Side-chain choices for a minibinder against an EF-hand protein

A binder that lies across a helical protein has to fit the nonpolar side chains between the helices while accommodating the charged and polar groups around them, which are costly to strip of water. That was the problem posed by this site on an EF-hand domain-containing protein from Euthyneura.

The target sequence, possibly one domain of the protein, was: MTAKKSADEWEKLYKEADADCSGTLDVYELRNLLKKGSSNLTDSQIADAFVFFDGPKGDRRITLDEFKKGLQSLQTFIKKLTAMFKQYDCDNSGFLDKNELRKILEASSHKFTEDEVNDILKKADKSGDGKISFDEFLEACT

The starting design, a 63-residue minibinder that met the target with two helices, was: QSPRERDKKLVQIGLAAMIELLVEESKRRLASGKVKDKEEIAMNRRIVEQGMKLAKFAIIRNQ

Modelled complex:
Amino acid sequence: MTAKKSADEWEKLYKEADADCSGTLDVYELRNLLKKGSSNLTDSQIADAFVFFDGPKGDRRITLDEFKKGLQSLQTFIKKLTAMFKQYDCDNSGFLDKNELRKILEASSHKFTEDEVNDILKKADKSGDGKISFDEFLEACT
Amino acid sequence: QSPRERDKKLVQIGLAAMIELLVEESKRRLASGKVKDKEEIAMNRRIVEQGMKLAKFAIIRNQ
Repeated sequence: MTAKKSADEWEKLYKEADADCSGTLDVYELRNLLKKGSSNLTDSQIADAFVFFDGPKGDRRITLDEFKKGLQSLQTFIKKLTAMFKQYDCDNSGFLDKNELRKILEASSHKFTEDEVNDILKKADKSGDGKISFDEFLEACT
Repeated sequence: QSPRERDKKLVQIGLAAMIELLVEESKRRLASGKVKDKEEIAMNRRIVEQGMKLAKFAIIRNQ
């Protein structure tokens, strides 16, 4: 996890967005919350975030408890994704080379051309050494 | 589609591949019956049901 907004910082933004203390946020309040937390979100990403936090019983209102559980789920998801990255990091270097990245891409149901793989690797490899860290991969894939 | 939009699509495809692998792992864990903790079962179900949406939200959280 990088030095981006913590779960505590997001909780604070939730409470600021719930100015009337109703205990819930609608989609417009969540949109404003997320835009304060990150300026680069698209409307599609905001809609997906709302559905994610609203949960399986979807009442179009997000309680603080639902928001906190959602943030915990995201933290757990990042940890699991990091663990998957480490499974392919054969030398435990903290980096994936082109072949390791290709193995991940080929193990999925998606078929990638050699040019597509090279493009992903090139975008992620800010050091220019032909390897990417998980943080670089996650950032390049977003 | 502009070159910048094409590049974003390619990056999203790479992340989608990792998420599909994680979704399939979660399906195997649920089907195996080896995961007994209620919170862990719920998390694996959420990964299977909302995997791509979780990825988009993980990006939001990490900004």

All structures and all changes in binding described here came from computation, and none was checked by experiment. Each variant was made from, and compared with, the best design up to that point, called the working design.

Following the substitution of methionine 18 to alanine, the binder was predicted to hold the target less tightly. Met18, on the binder's first helix, had reached into a hydrophobic pocket formed by target Leu81, Phe85, Ile104, Phe134 and Phe137. The variant could not be placed reliably on the target, but a lone methyl group probably left too much of that pocket empty. Methionine stayed.

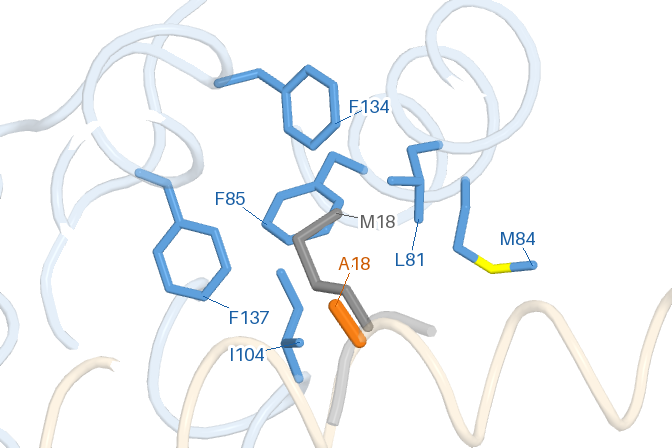
Methionine 18 to alanine is shown among target Leu81, Phe85, Ile104 and Phe137, with the old side chain gray, the new one orange and target residues blue. Here and below, any dashes link polar atoms that lie close in one sampled model; the text goes by what most predictions agree on, which may be fewer bonds.

When arginine 46 to lysine and alanine 58 to methionine were applied together, predicted binding went down. On the binder's second helix, Arg46 had hydrogen-bonded to target Ser73 and the backbone of Phe52, while Ala58 sat against target Phe77 and Ile78. No dependable model of the complex emerged. Lysine may have missed those bonds, or methionine may have been too bulky, and both were dropped without their effects being separated.

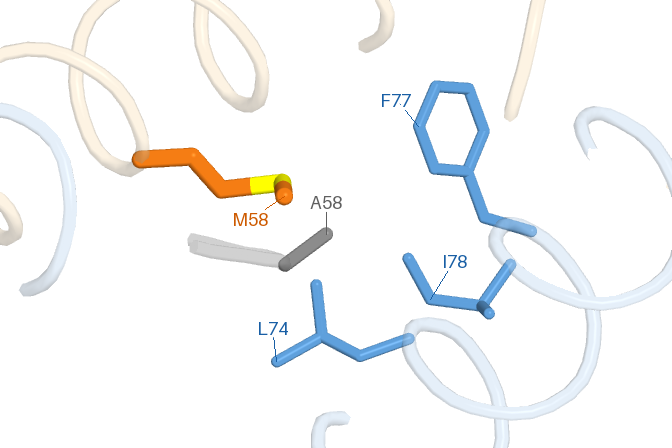
Alanine 58 to methionine is overlaid on the earlier pose beside target Leu74, Phe77 and Ile78.

Changing isoleucine 13 to arginine gave a stronger predicted binder. Isoleucine at this first-helix position had only rested against target Phe112. Arginine preserved that contact and added a hydrogen bond to the backbone of target Lys111 and a salt bridge to target Glu116. Its long stem and polar tip seemed well suited to a loop offering both a ring and backbone groups. Arg13 entered the working design.

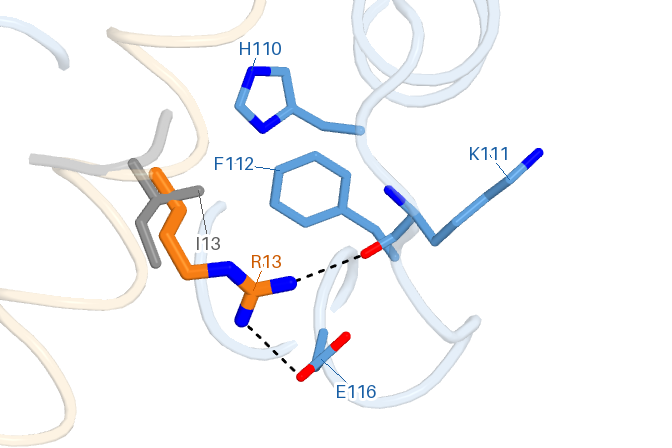
Isoleucine 13 to arginine is shown with target His110, Lys111, Phe112 and Glu116.

With arginine 13 changed to lysine, computed binding held about steady. Lysine still lay against target Phe112 and bonded to the Lys111 backbone, but it made no salt bridge to Glu116. This suggested that the bridge was dispensable and that reaching the loop backbone mattered more. The working design kept arginine.

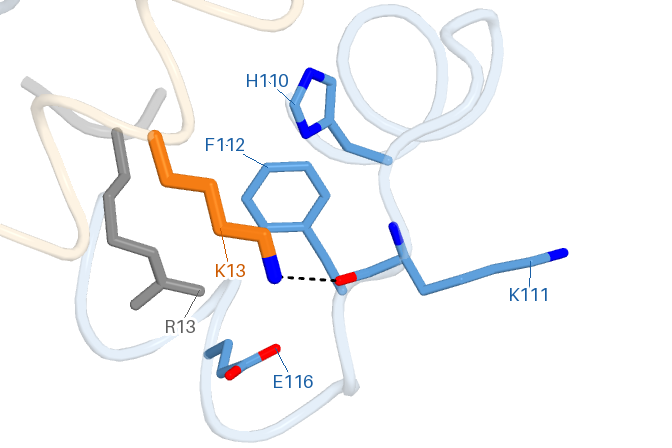
Arginine 13 to lysine is shown beside target Lys111, Phe112 and Glu116.

Once methionine 18 to leucine went in, the working design was outperformed in the prediction. Leucine retained target Met84, Phe85 and Ile104, gave up Phe137, and picked up Leu81 and Phe134. Nearby, binder Ala17 met target Leu105 and binder Leu21 met target Tyr88. Taken with the alanine result, this implied that the pocket needed hydrophobic bulk and preferred leucine's branched, less flexible shape. Leu18 was carried forward.

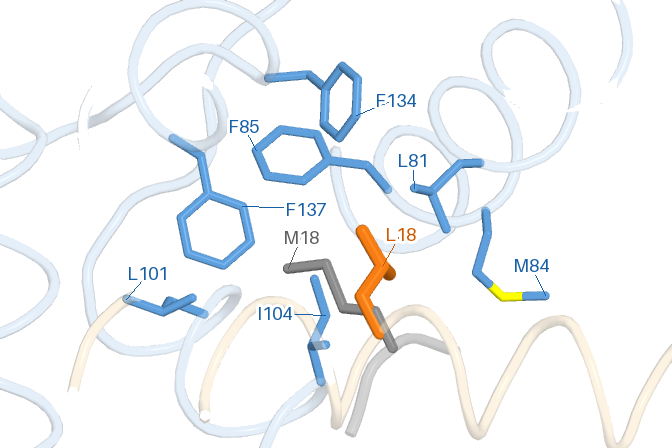
Methionine 18 to leucine is shown among target Leu81, Met84, Phe85, Ile104 and Phe134.

After the substitution of arginine 61 to methionine, the binder was expected to bind about as tightly as the working design. Near the end of the second helix, arginine had only grazed target Lys5 and Trp10, whereas methionine settled against target Trp10, Leu34, Phe53 and Leu74. That looked like a better chemical match, so the contacts did not readily explain the flat result. The substitution was not adopted.

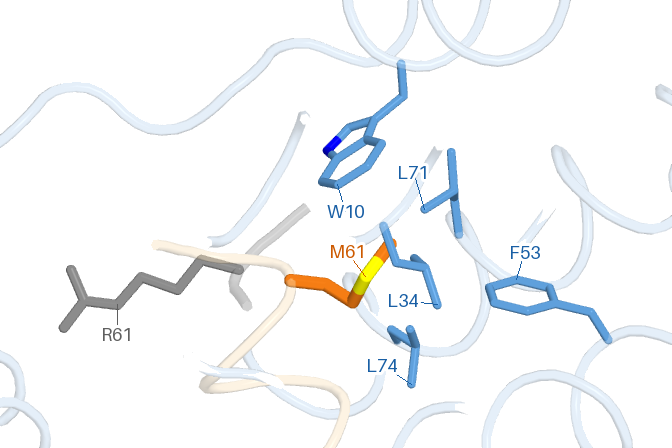
Arginine 61 to methionine is shown near target Trp10, Leu34, Phe53 and Leu74, with the old binder overlaid on the new pose.

When leucine 22 to arginine was applied, predicted binding fell sharply. Leu22, on the binder's first helix, had nestled among target Phe77, Lys80, Leu81 and Met84. The variant had no trustworthy bound arrangement. A likely cause was the cost of burying a positive charge in a largely nonpolar patch beside a lysine. Leucine remained.

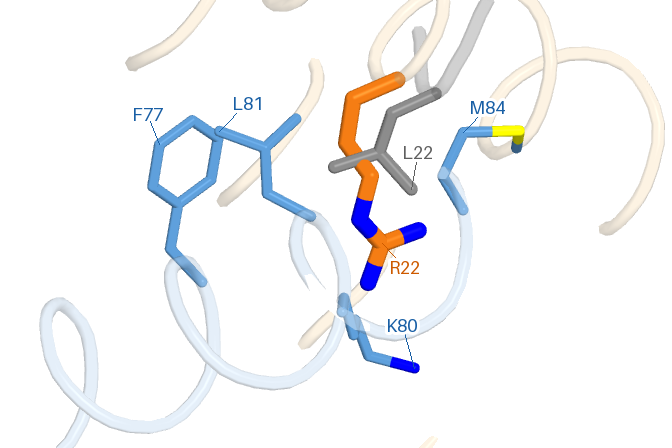
Leucine 22 to arginine is overlaid on the earlier pose with target Phe77, Lys80, Leu81 and Met84.

Switching isoleucine 59 to leucine left an about equally good predicted binder. This second-helix side chain shifted its contact from target Thr142 to the neighbouring Cys141. The very end of the target chain apparently accepted either isomer, and the working design kept isoleucine.

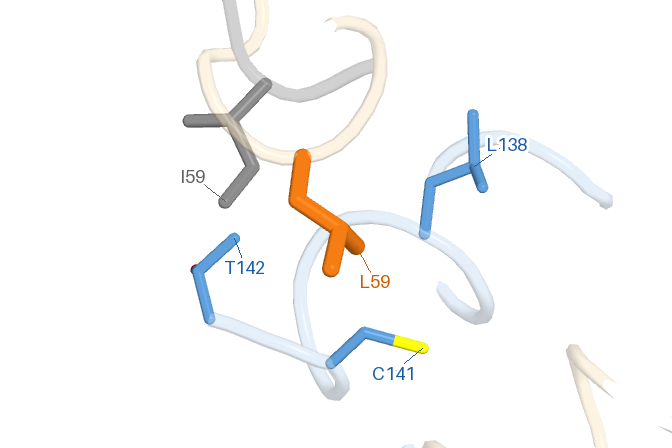
Isoleucine 59 to leucine is shown by target Leu138, Cys141 and Thr142, with the old binder overlaid on the new pose.

With leucine 10 changed to tyrosine, modelled binding weakened greatly. From the first helix, leucine had fitted against target Phe112, Glu116 and Ile120, but tyrosine merely brushed target Asp119, Ile120 and Lys123. The rigid ring was probably too large for the space leucine had occupied, so a bigger residue gave poorer packing. The variant was set aside.

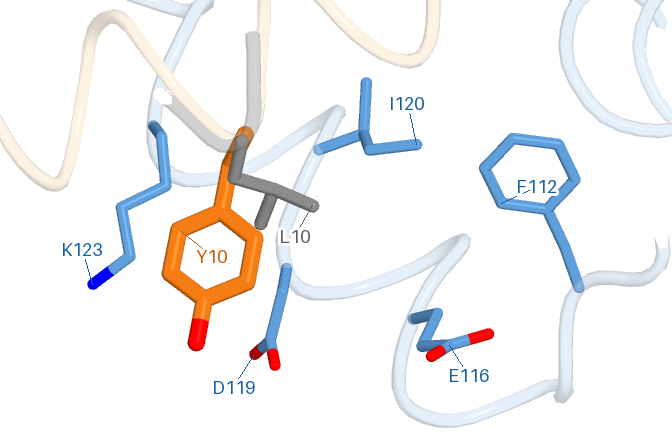
Leucine 10 to tyrosine is shown with target Phe112, Glu116, Asp119, Ile120 and Lys123.

Once arginine 46 to serine was made, the working design was by far the better predicted binder. Arginine had lain along target Phe52 and Ser73, while serine made no lasting contact, and binder Ile47 also lost target Lys80. Serine was presumably too short to span the gap. The earlier lysine variant fitted a preference for arginine here, although its second substitution clouded the comparison. Arg46 was retained.

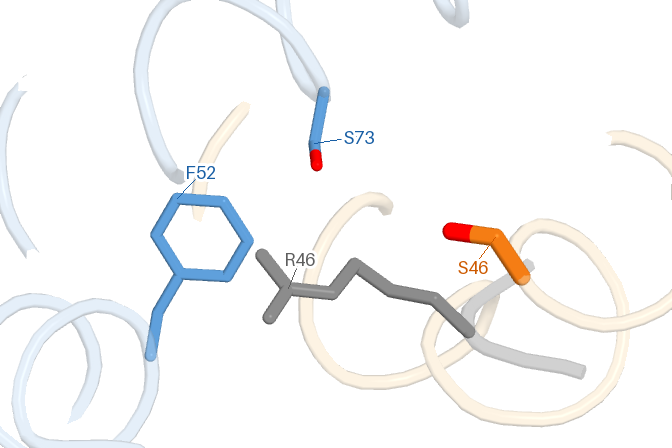
Arginine 46 to serine is shown opposite target Phe52 and Ser73.

Changing phenylalanine 57 to isoleucine produced a binder of much the same predicted strength. The ring on the second helix had covered target Asp48, Ala49, Phe52 and Leu74, and isoleucine held on to just Phe52 and Leu74. Those hydrophobic contacts seemed sufficient, with no need for an aromatic residue. The working design was unchanged.

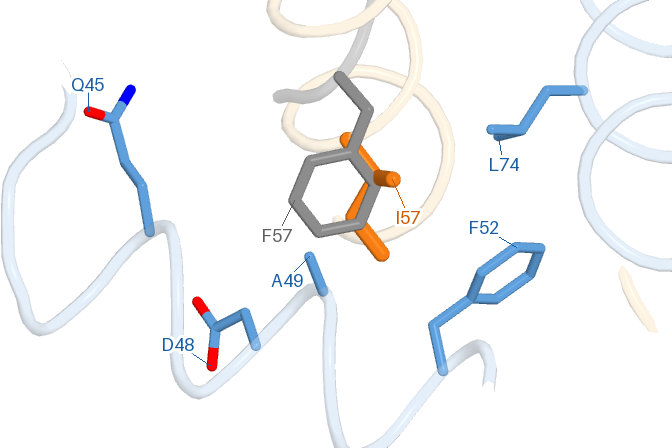
Phenylalanine 57 to isoleucine is shown with target Asp48, Ala49, Phe52 and Leu74.

With phenylalanine 57 to valine and arginine 61 to methionine combined, predicted binding improved. Valine touched target Ala49, Phe52 and Leu74, while methionine entered the cluster of target Trp10, Leu34, Phe53 and Leu74 and now reached Phe67 too. Since methionine alone had made little difference, a smaller neighbour one helical turn away may have let it sit deeper. Valine was never tried alone, however, so the credit could not be divided. Both joined the working design.

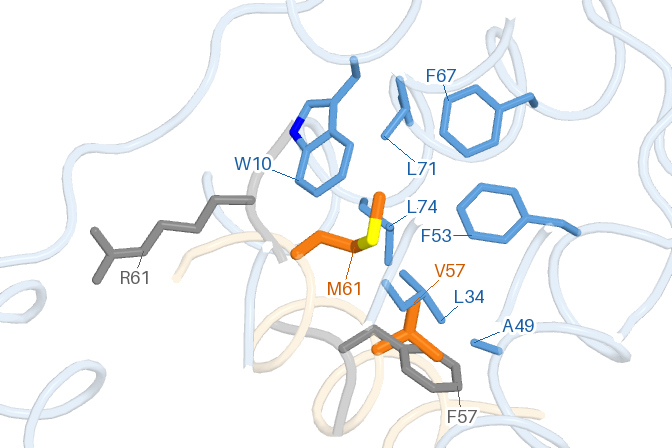
Phenylalanine 57 to valine and arginine 61 to methionine are shown with target Trp10, Ala49, Phe53, Phe67 and Leu74, the old binder overlaid on the new pose.

Following arginine 13 to alanine and leucine 21 to threonine, the binder was predicted to bind less tightly. Alanine still touched target Phe112 but lost the bonds to Lys111 and Glu116. Threonine, farther along the first helix, kept target Met84 and Ala107 but no longer reached Tyr88, Ile104 or Ser108. Either the missing polar bonds or the thinner packing could have been responsible, and neither substitution was kept.

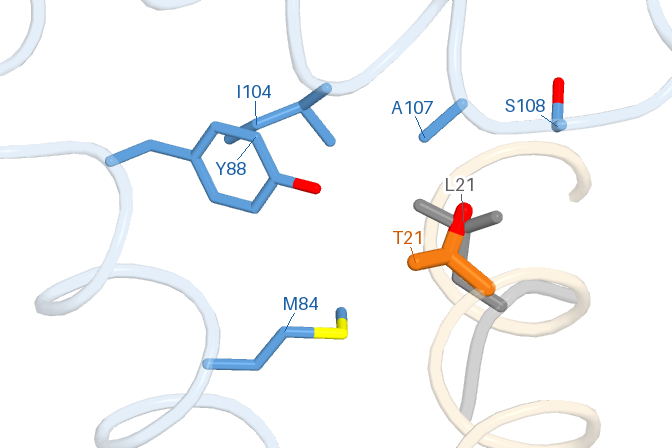
Leucine 21 to threonine is shown among target Met84, Tyr88, Ile104, Ala107 and Ser108.

When isoleucine 60 to valine was applied, computed binding stayed essentially flat. Valine, late in the second helix, maintained the contacts with target Leu41 and Gln45 and also touched Leu34. Isoleucine's extra carbon appeared to contribute little, but with no gain from removing it, Ile60 stayed in the binder.

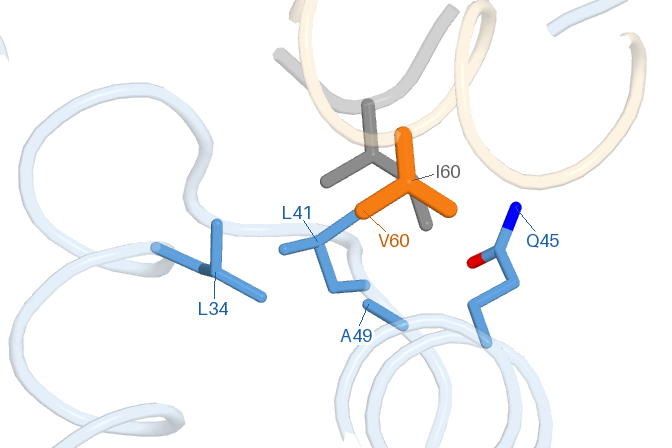
Isoleucine 60 to valine is shown near target Leu34, Leu41 and Gln45.

Swapping methionine 43 to tyrosine and leucine 54 to glutamate, both on the second helix, left a weaker predicted binder. Tyrosine kept target Thr76 but traded Ser73 and Phe77 for Lys80. Glutamate hydrogen-bonded to target Ser73, yet lay among Phe52, Leu74 and Phe77. That bond may not have repaid the burial of a carboxylate, although tyrosine could also have contributed to the loss. Both were discarded.

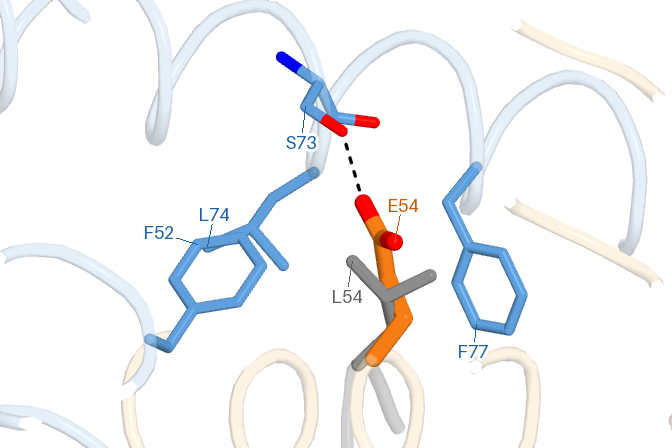
Leucine 54 to glutamate is shown with target Phe52, Ser73, Leu74 and Phe77.

Once isoleucine 19 to valine and lysine 53 to phenylalanine went in together, the variant was predicted to outperform the working design. On the first helix, valine touched target Leu81 just as isoleucine had. On the second, lysine had scarcely reached target Asp48, whereas phenylalanine spread over Asp48, Val51 and Phe52. Binder Lys56 also came against target Asp48. The added ring packing was a plausible explanation, though neither substitution was tested alone. Both were kept.

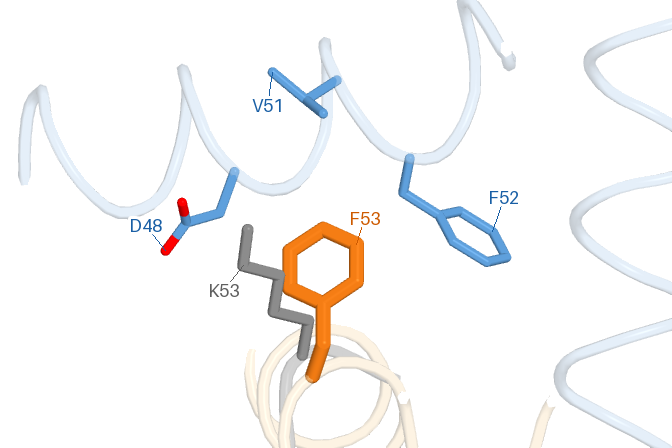
Lysine 53 to phenylalanine is shown against target Asp48, Val51 and Phe52.

That variant was the best overall, and its sequence was: QSPRERDKKLVQRGLAALVELLVEESKRRLASGKVKDKEEIAMNRRIVEQGMFLAKVAIIMNQ

It differed from the start by Arg13, Leu18, Val19, Phe53, Val57 and Met61. Its predicted binding was far better than that of the starting design, and its interface was modelled with confidence.

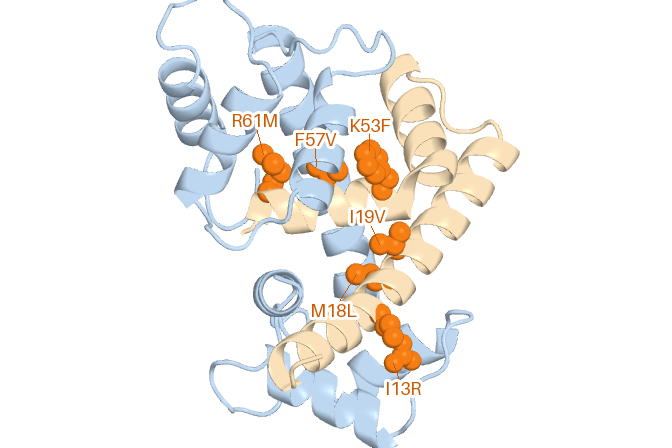
The whole final complex is shown with the target pale blue, the binder pale orange and the side chains that differ from the start as orange spheres.

On the binder's first helix, the predictions favored a row of leucines: position 10 against target Phe112 and Ile120, position 18 in the pocket around target Phe85 and Ile104, position 22 by target Phe77 and Leu81, and, less certainly, position 21 by target Tyr88. Binder position 13 did best with a long, positively charged hydrogen-bond donor that reached the backbone of target Lys111.

On the second helix, they favored arginine at 46, facing target Phe52 and Ser73. Paired substitutions also pointed to a nonpolar residue at 54, a small one at 58, an aromatic ring at 53, and valine at 57 together with methionine at 61 for the cluster around target Trp10. Binder positions 59 and 60 tolerated conservative aliphatic exchanges. The predictions argued against cutting back binder positions 18 or 46 to small side chains, placing tyrosine at 10, or introducing charge into the hydrophobic face at 22 and probably at 54.